A methionine on a helix of the target lay in the middle of this site, with other nonpolar side chains on one side of it and a rim of polar and charged residues on the other. The target was a DjlA co-chaperone N-terminal domain-containing protein from Campylobacterales, possibly just one domain of it, and the binder was an 80-residue helical minibinder. Every structure and effect described here was predicted, and none rests on a binding measurement.

Target sequence: MGFFDKFSSNTELTPAIALATSMIYMMASDGEIDDEEMNYLAVKLYAIGDAEELMSLSQKYSKKQDLKAFQKEANEKLTEDQKFTILANLIDILLADGDADEEEQNLFYSFVEAFGISEDDIQVYIDIISVKNDLASFVE

Starting binder sequence: QSSNLSPAEREELERLRTRLLYQVAANMIKLIAAEQKYEEAIEAGDEESAEELKEAIEEYDAEIDSLLEQLAAVRAALAQ

Predicted starting complex, target first:
Amino acid sequence: MGFFDKFSSNTELTPAIALATSMIYMMASDGEIDDEEMNYLAVKLYAIGDAEELMSLSQKYSKKQDLKAFQKEANEKLTEDQKFTILANLIDILLADGDADEEEQNLFYSFVEAFGISEDDIQVYIDIISVKNDLASFVE
Amino acid sequence: QSSNLSPAEREELERLRTRLLYQVAANMIKLIAAEQKYEEAIEAGDEESAEELKEAIEEYDAEIDSLLEQLAAVRAALAQ
């Protein structure tokens, strides 16, 4: 049997695993890992469930499904509201550096495309999150 | 299910749990990046890179498993 045997066992993709796995993919494309990004992930996972269990389940899921297979299954199993919530969290990661590179942008828009969401619709979320994150005038 | 931990001991274990979770997250991010690069190397026919990435993937995967075992032990201690 091959390294990734899709037919022998299957971790069920839940909305929580989909959020965790999507965020990890975006953080992995960043190339650099810092405490701020890890804390952001941890806070979200603690908010939705057992963070340690979700990390273990995401590890197991990613060994069996590549990015394209994951995105397709997530599109099939998630509600539209859940897809937008995931994309909103990915926008936070995308904008955190201030200088998202082409690879990171391409990954983000591959999620948008896989979820069947128009660039016009997602642009509304990008604009709102940009306003939410604009803290420069509050700095002392 | 009373706990034998002092408040200070409990706080120390909670900090350890947080540090271990951060180490899991860091290794997960590296694992996912390596898996994507492995797929690219296979598609490109770059056997040397694919071999190196496969080895890195195995190391990250083993480290995550080890960290999750340590987390399980810390969770058990906190539940006492």

That methionine was the target's M55. At the outset, the binder's first helix lay across it and the target's I24, A28 and M38, while the second helix ran along the target's E52, S56, Q59 and K63. Each round made one or more substitutions in the working design, the best up to that point, and was judged against it.

The first round tried L68->F in the binder's second helix, and the modelled interaction was essentially unchanged. The leucine had rested on the target's S56, and the larger ring reached M55 as well. Elsewhere, binder R75 gained a salt bridge to target E52, but binder D61 and D65 lost their hydrogen bonds to target Q59, and binder Q36 came away from target Y25. The gains and losses may simply have cancelled, and the leucine stayed.

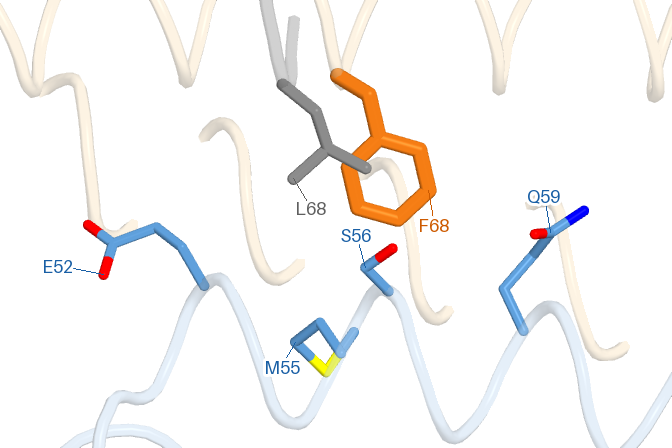
L68->F beside target E52, M55, S56 and Q59, with the old side chain in gray, the new one in orange and the target's residues in blue. Only one of the repeated predictions is pictured each time, with dashes for its possible hydrogen bonds; the discussion ignores those that don't recur across predictions.

Next came E39->K in the first helix, which was computed to be neutral. The glutamate had sat close to a like charge, the target's loop residue D66, whereas the lysine lay against D66 and formed a salt bridge with it. Binder I29 also picked up target M38, and binder I32 reached target S62. This looks like an obvious repair, but a charge pair at the edge of an interface is probably well screened by water and worth little. It was not adopted.

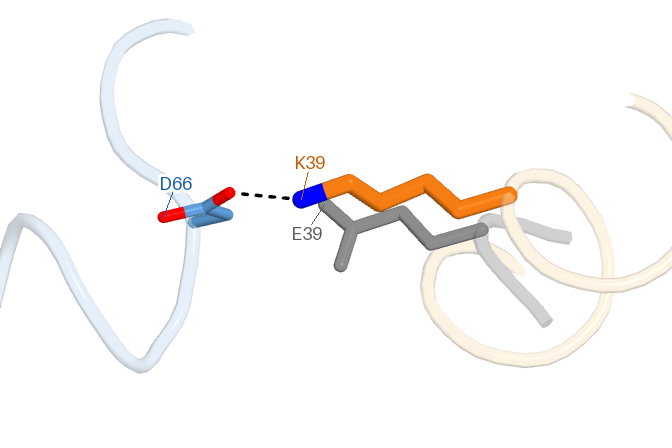
E39->K, shown with the target's D66.

With I64->K, the modelled interaction became much weaker. The isoleucine, on the second helix, had packed against the target's Q59, and the lysine variant could not be placed on the target with any confidence. That left no new contacts to inspect, though a flexible, charged chain is plausibly a poor replacement for a compact nonpolar one lying against a glutamine. The isoleucine was retained.

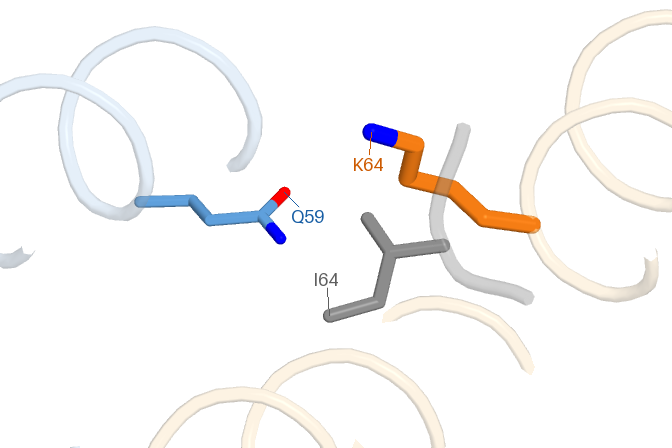
I64->K, shown with the target's Q59.

The following round paired Y22->W with L68->E, and the result was inferior by the score. In the first helix, the tyrosine had covered the target's M38 and N39 and hydrogen-bonded to N39; in the second, the leucine had touched target S56. The variant had no reliable bound position. The indole may have been too bulky, or the carboxylate unwelcome near the target's acidic E52, but the two effects could not be separated. Both substitutions were dropped.

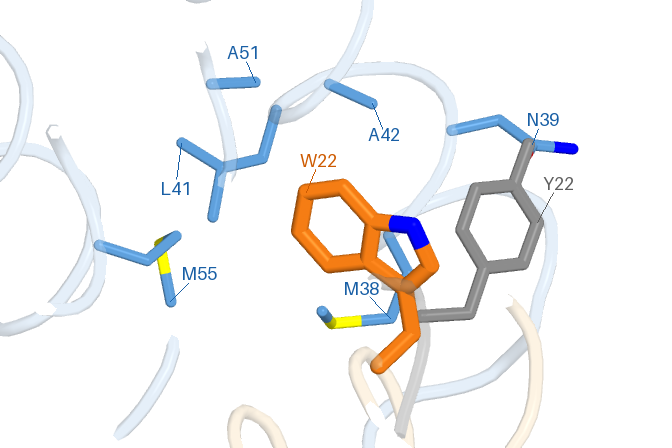
Y22->W, shown with target M38, N39, L41, A42, A51 and M55.

I64->Y was computed to be strongly unfavorable. As with lysine, the isoleucine's contact with target Q59 gave way to an uncertain binding arrangement. Since an uncharged ring fared as badly as a charged chain, charge alone was unlikely to be the explanation. Both replacements are longer than isoleucine and end in a polar group, which suggests a confined space suited to a compact hydrocarbon. The working design was left alone.

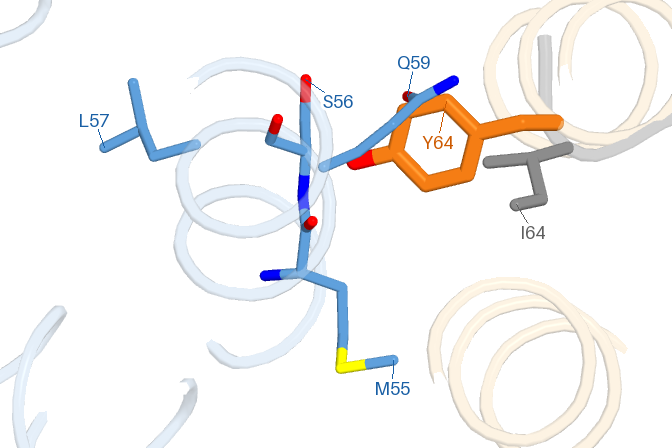
I64->Y laid onto the earlier design's pose, with target M55, S56, L57 and Q59.

At the neighboring position, D65->K greatly weakened the modelled interaction. The binder's aspartate had accepted a hydrogen bond from the target's Q59, and with lysine there the complex was no longer modelled convincingly. Lysine cannot accept such a bond, and it would bring positive charge toward a helix that already carries the target's K63. Either might have contributed, and the substitution was discarded.

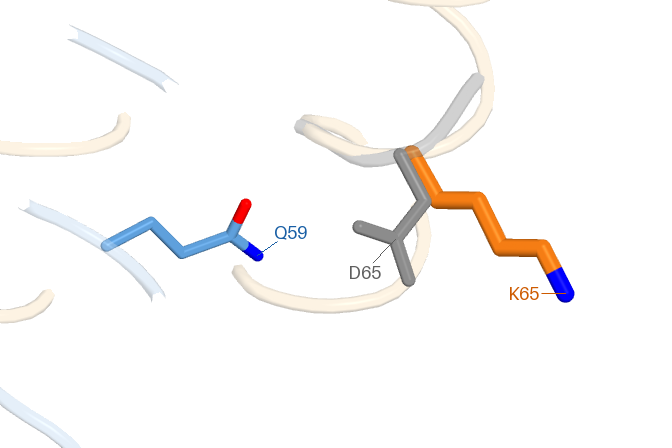
D65->K laid onto the earlier design's pose, with the target's Q59.

D65->H followed and was far inferior by the score. Again no dependable complex emerged, although histidine is mostly neutral and can form hydrogen bonds. Losing the bond to target Q59 seems an incomplete explanation, because it had also disappeared with L68->F at no net cost. What lysine and histidine share is greater bulk and the absence of a negative charge, so the aspartate's size or charge may have mattered more. It remained in place.

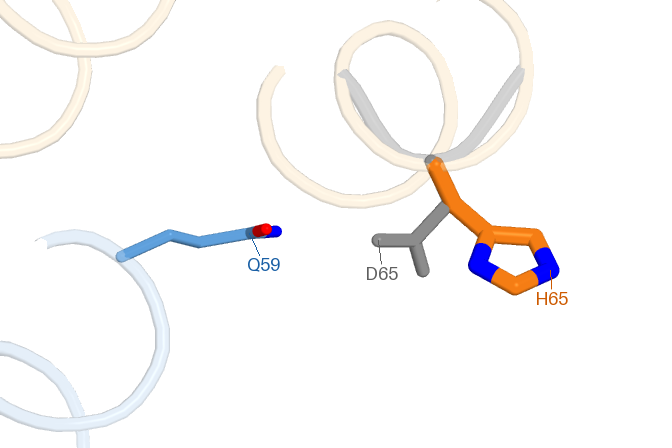
D65->H laid onto the earlier design's pose, with the target's Q59.

The next round combined A25->I and M28->H, both in the first helix, and the modelled interaction became much stronger. The alanine had touched only the target's M38, while the isoleucine extended to L41, A42 and M55 too. The histidine kept the methionine's partners, target I24, M55, S58 and Q59, and binder R75 added a salt bridge to target E52.

Filling a nonpolar hollow with a branched side chain is an attractive explanation. Histidine, however, may also suit its place on the boundary between nonpolar and polar target residues, and it was seen hydrogen-bonding to target Q59 in later models. Neither substitution was tested alone, so the credit belongs to the pair, which entered the working design together.

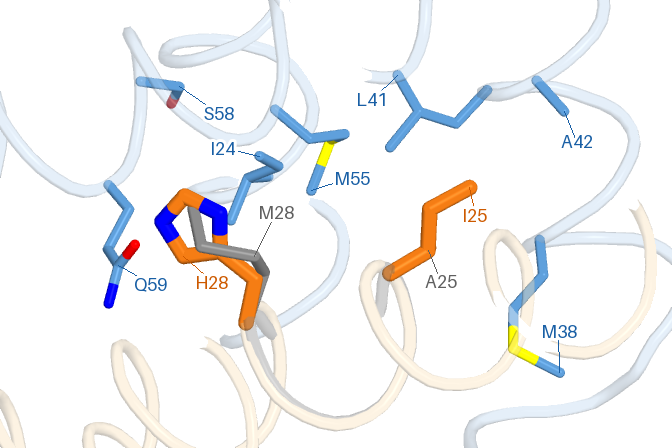
A25->I and M28->H among target I24, M38, L41, A42, M55, S58 and Q59.

On that new background, Y22->L made no appreciable difference to the score. Leucine still lay against the target's M38 and N39, but it could not reproduce the tyrosine's hydrogen bond to N39. The bond therefore appeared dispensable as long as the side chain covered the same surface. With nothing gained, the tyrosine was kept.

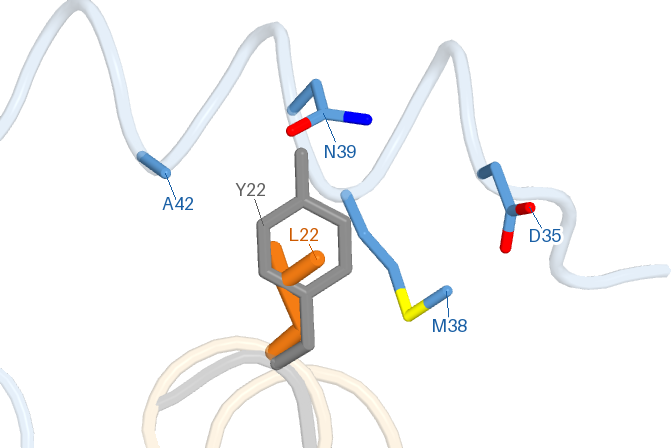
Y22->L, shown with target D35, M38, N39 and A42.

L31->Y, also in the first helix, was computed to be favorable. The leucine had made no consistent contact with the target, and the tyrosine only grazed the target's K63, although in later models it settled against Q59. An aromatic face can lie along the aliphatic part of such side chains, but so faint a contact does not really account for the gain. The tyrosine was carried forward.

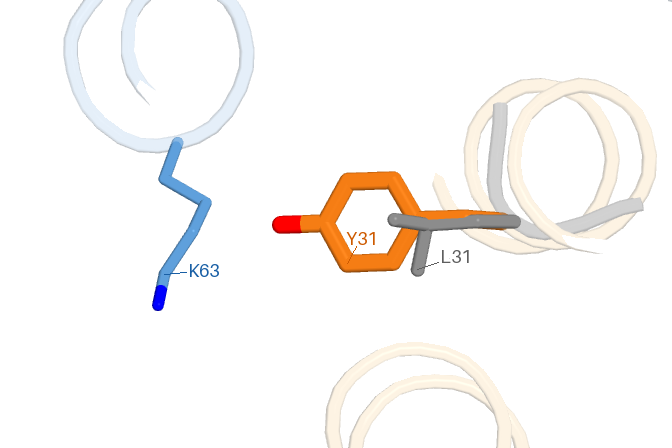
L31->Y, shown with the target's K63.

After L21->K, the modelled interaction was far weaker. This first-helix leucine had nestled among the target's Y46, A51 and E52, and its replacement left the binder without a well-defined position. One might have expected lysine to pair with E52. More likely, the leucine was covering the ring of Y46 and the methyl group of A51, where a charge would give up water for little in return. The leucine stayed.

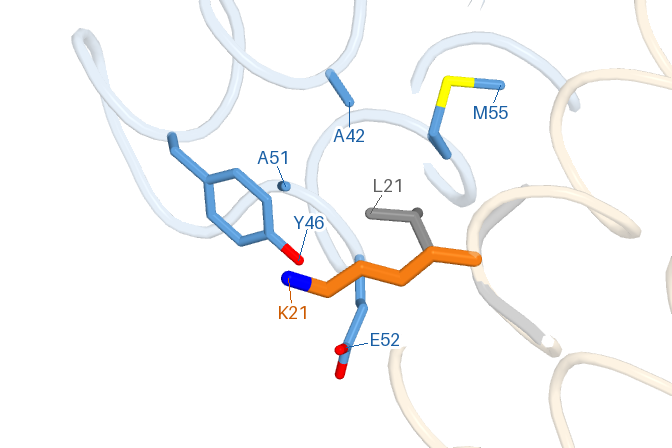
L21->K laid onto the earlier design's pose, with target A42, Y46, A51, E52 and M55.

Y22->V proved markedly inferior by the score. In the working design, the tyrosine now touched the target's M38, N39 and A42 and still hydrogen-bonded to N39, whereas valine reached only M38. Leucine had given up the same bond without penalty, so the likelier problem was lost coverage, perhaps compounded by valine's lower preference for helices. The substitution was set aside.

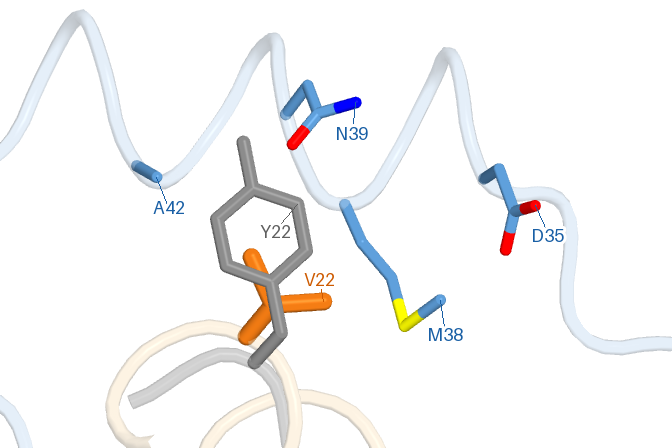
Y22->V, shown with target D35, M38, N39 and A42.

A72->L, on the second helix, strengthened the modelled interaction. The alanine had no persistent partner on the target, but the leucine met F4, in a loop near the target's N-terminus. Binder I29 also gained a contact with target I24. Leucine sits comfortably in a helix and pairs well with a phenyl ring, so it probably extended the nonpolar interface to a previously unused residue. This variant became the working design.

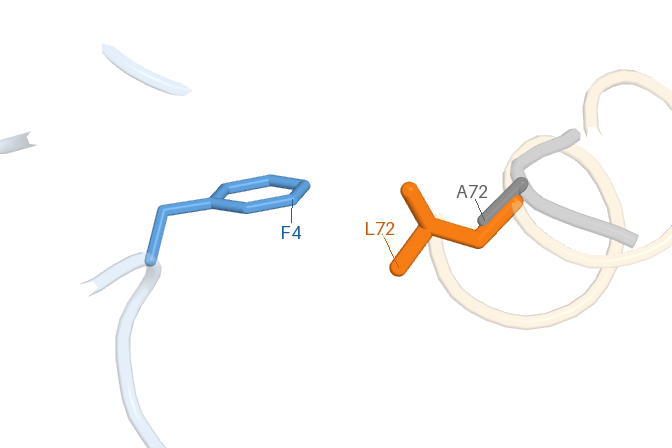
A72->L, shown with the target's F4.

V24->P and E39->D were then made together in the first helix, and the combination was computed to be highly unfavorable. The valine had packed on the target's M55, and the glutamate had been near target D66; the variant gave no trustworthy complex. Proline is the natural suspect, since it lacks the backbone amide hydrogen that a helix needs and here fell in the middle of the binding face, while aspartate preserved the existing charge. Still, neither was isolated, and neither was kept.

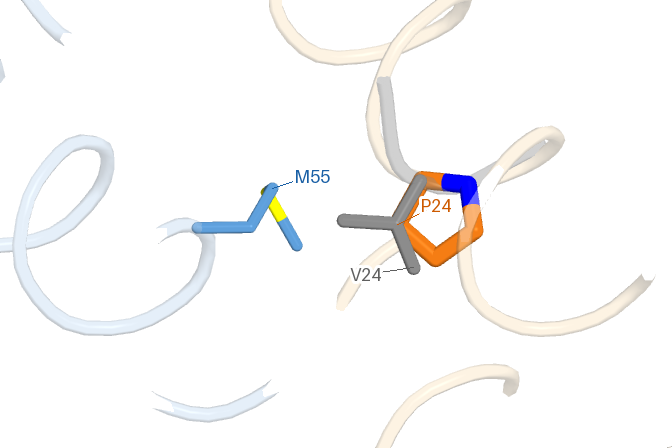
V24->P, shown with the target's M55.

With I29->W, the modelled interaction weakened sharply. The isoleucine had fitted against the target's I24, M27, A28 and I33. Tryptophan kept all of these but I24, spread onto target G31 and E32, and hydrogen-bonded to the backbone of M27. Meanwhile, binder H28 lost its hydrogen bond to target Q59, binder Y31 slipped off that same residue, and binder K30 left target I33. The large ring apparently made its own contacts by shifting its neighbors out of theirs, and the isoleucine was retained.

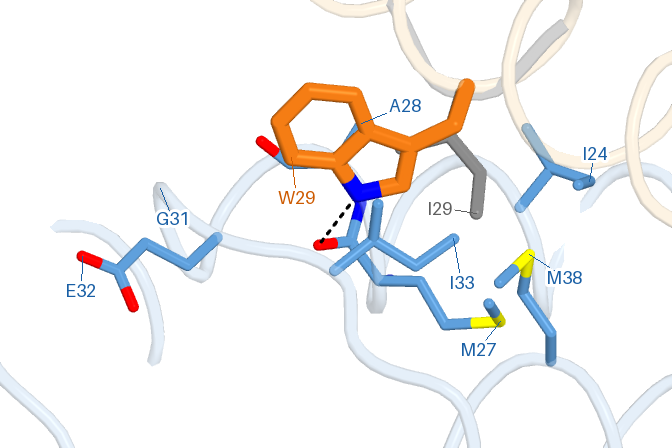
I29->W among target I24, M27, A28, G31, E32, I33 and M38.

E39->P was neither superior nor inferior by the score. It removed the like charge near the target's D66 and made no lasting contact of its own. Together with the earlier lysine result, this suggested that the charge here mattered little. The proline was perhaps tolerated because any distortion fell beyond the main binding stretch of the first helix. The glutamate remained.

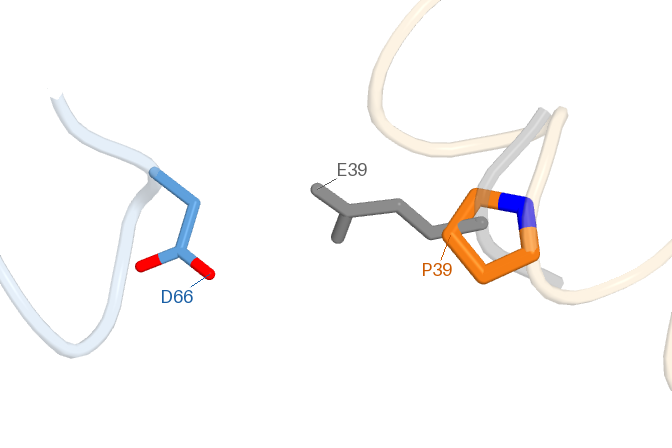
E39->P, shown with the target's D66.

Y31->F left the modelled interaction about where it was. The tyrosine had been resting on the target's Q59, and the phenylalanine lay against K63 instead. The hydroxyl thus seemed unnecessary, and the earlier gain over leucine probably came from the aromatic ring itself. The working design kept its tyrosine.

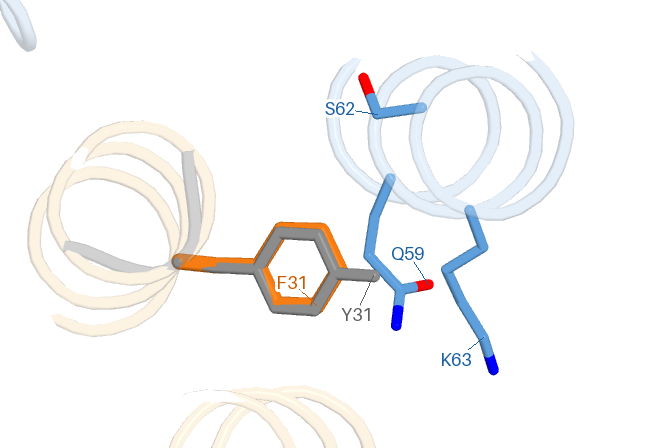
Y31->F, shown with target Q59, S62 and K63.

The best design overall therefore carried A25->I, M28->H, L31->Y and A72->L. It was far superior to the starting design by the score, and its interface was predicted with confidence.

Final binder sequence: QSSNLSPAEREELERLRTRLLYQVIANHIKYIAAEQKYEEAIEAGDEESAEELKEAIEEYDAEIDSLLEQLLAVRAALAQ

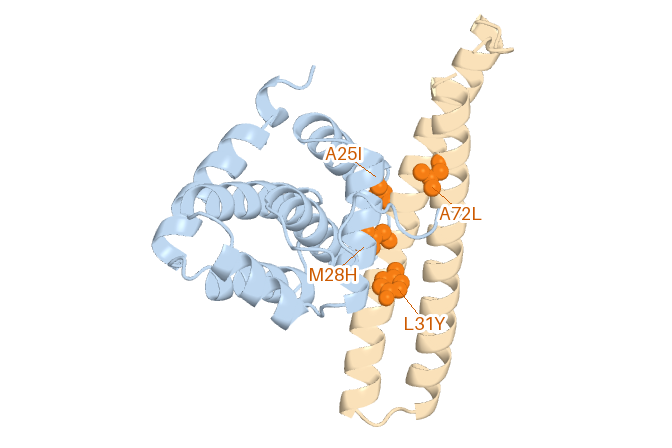
The whole final complex, with the target in pale blue, the binder in pale orange and the side chains that differ from the start as orange spheres.

For this target, the predictions favored a first helix that fitted the nonpolar surface closely. That meant binder L21 against target Y46 and A51, binder V24 on target M55, and a branched side chain such as binder I29 against target I24, M27, A28 and I33. The largest gain came from binder I25, among target M38, L41, A42 and M55, together with binder H28 beside target Q59. Binder position 22 called for enough reach to cover target M38 and N39, as tyrosine or leucine did, and position 31 for an aromatic ring. On the second helix, the models preferred compact I64 and small, acidic D65 near target Q59, with L72 reaching target F4.

The predictions argued against lysine at binder position 21, valine at 22, tryptophan at 29, long polar-tipped side chains at 64, lysine or histidine at 65 and, less certainly, proline in the middle of the binding helix. Adjusting the peripheral charge at binder position 39 brought no computed benefit. What they favored was nonpolar and aromatic side chains sized to the available space, without disturbing the contacts around them.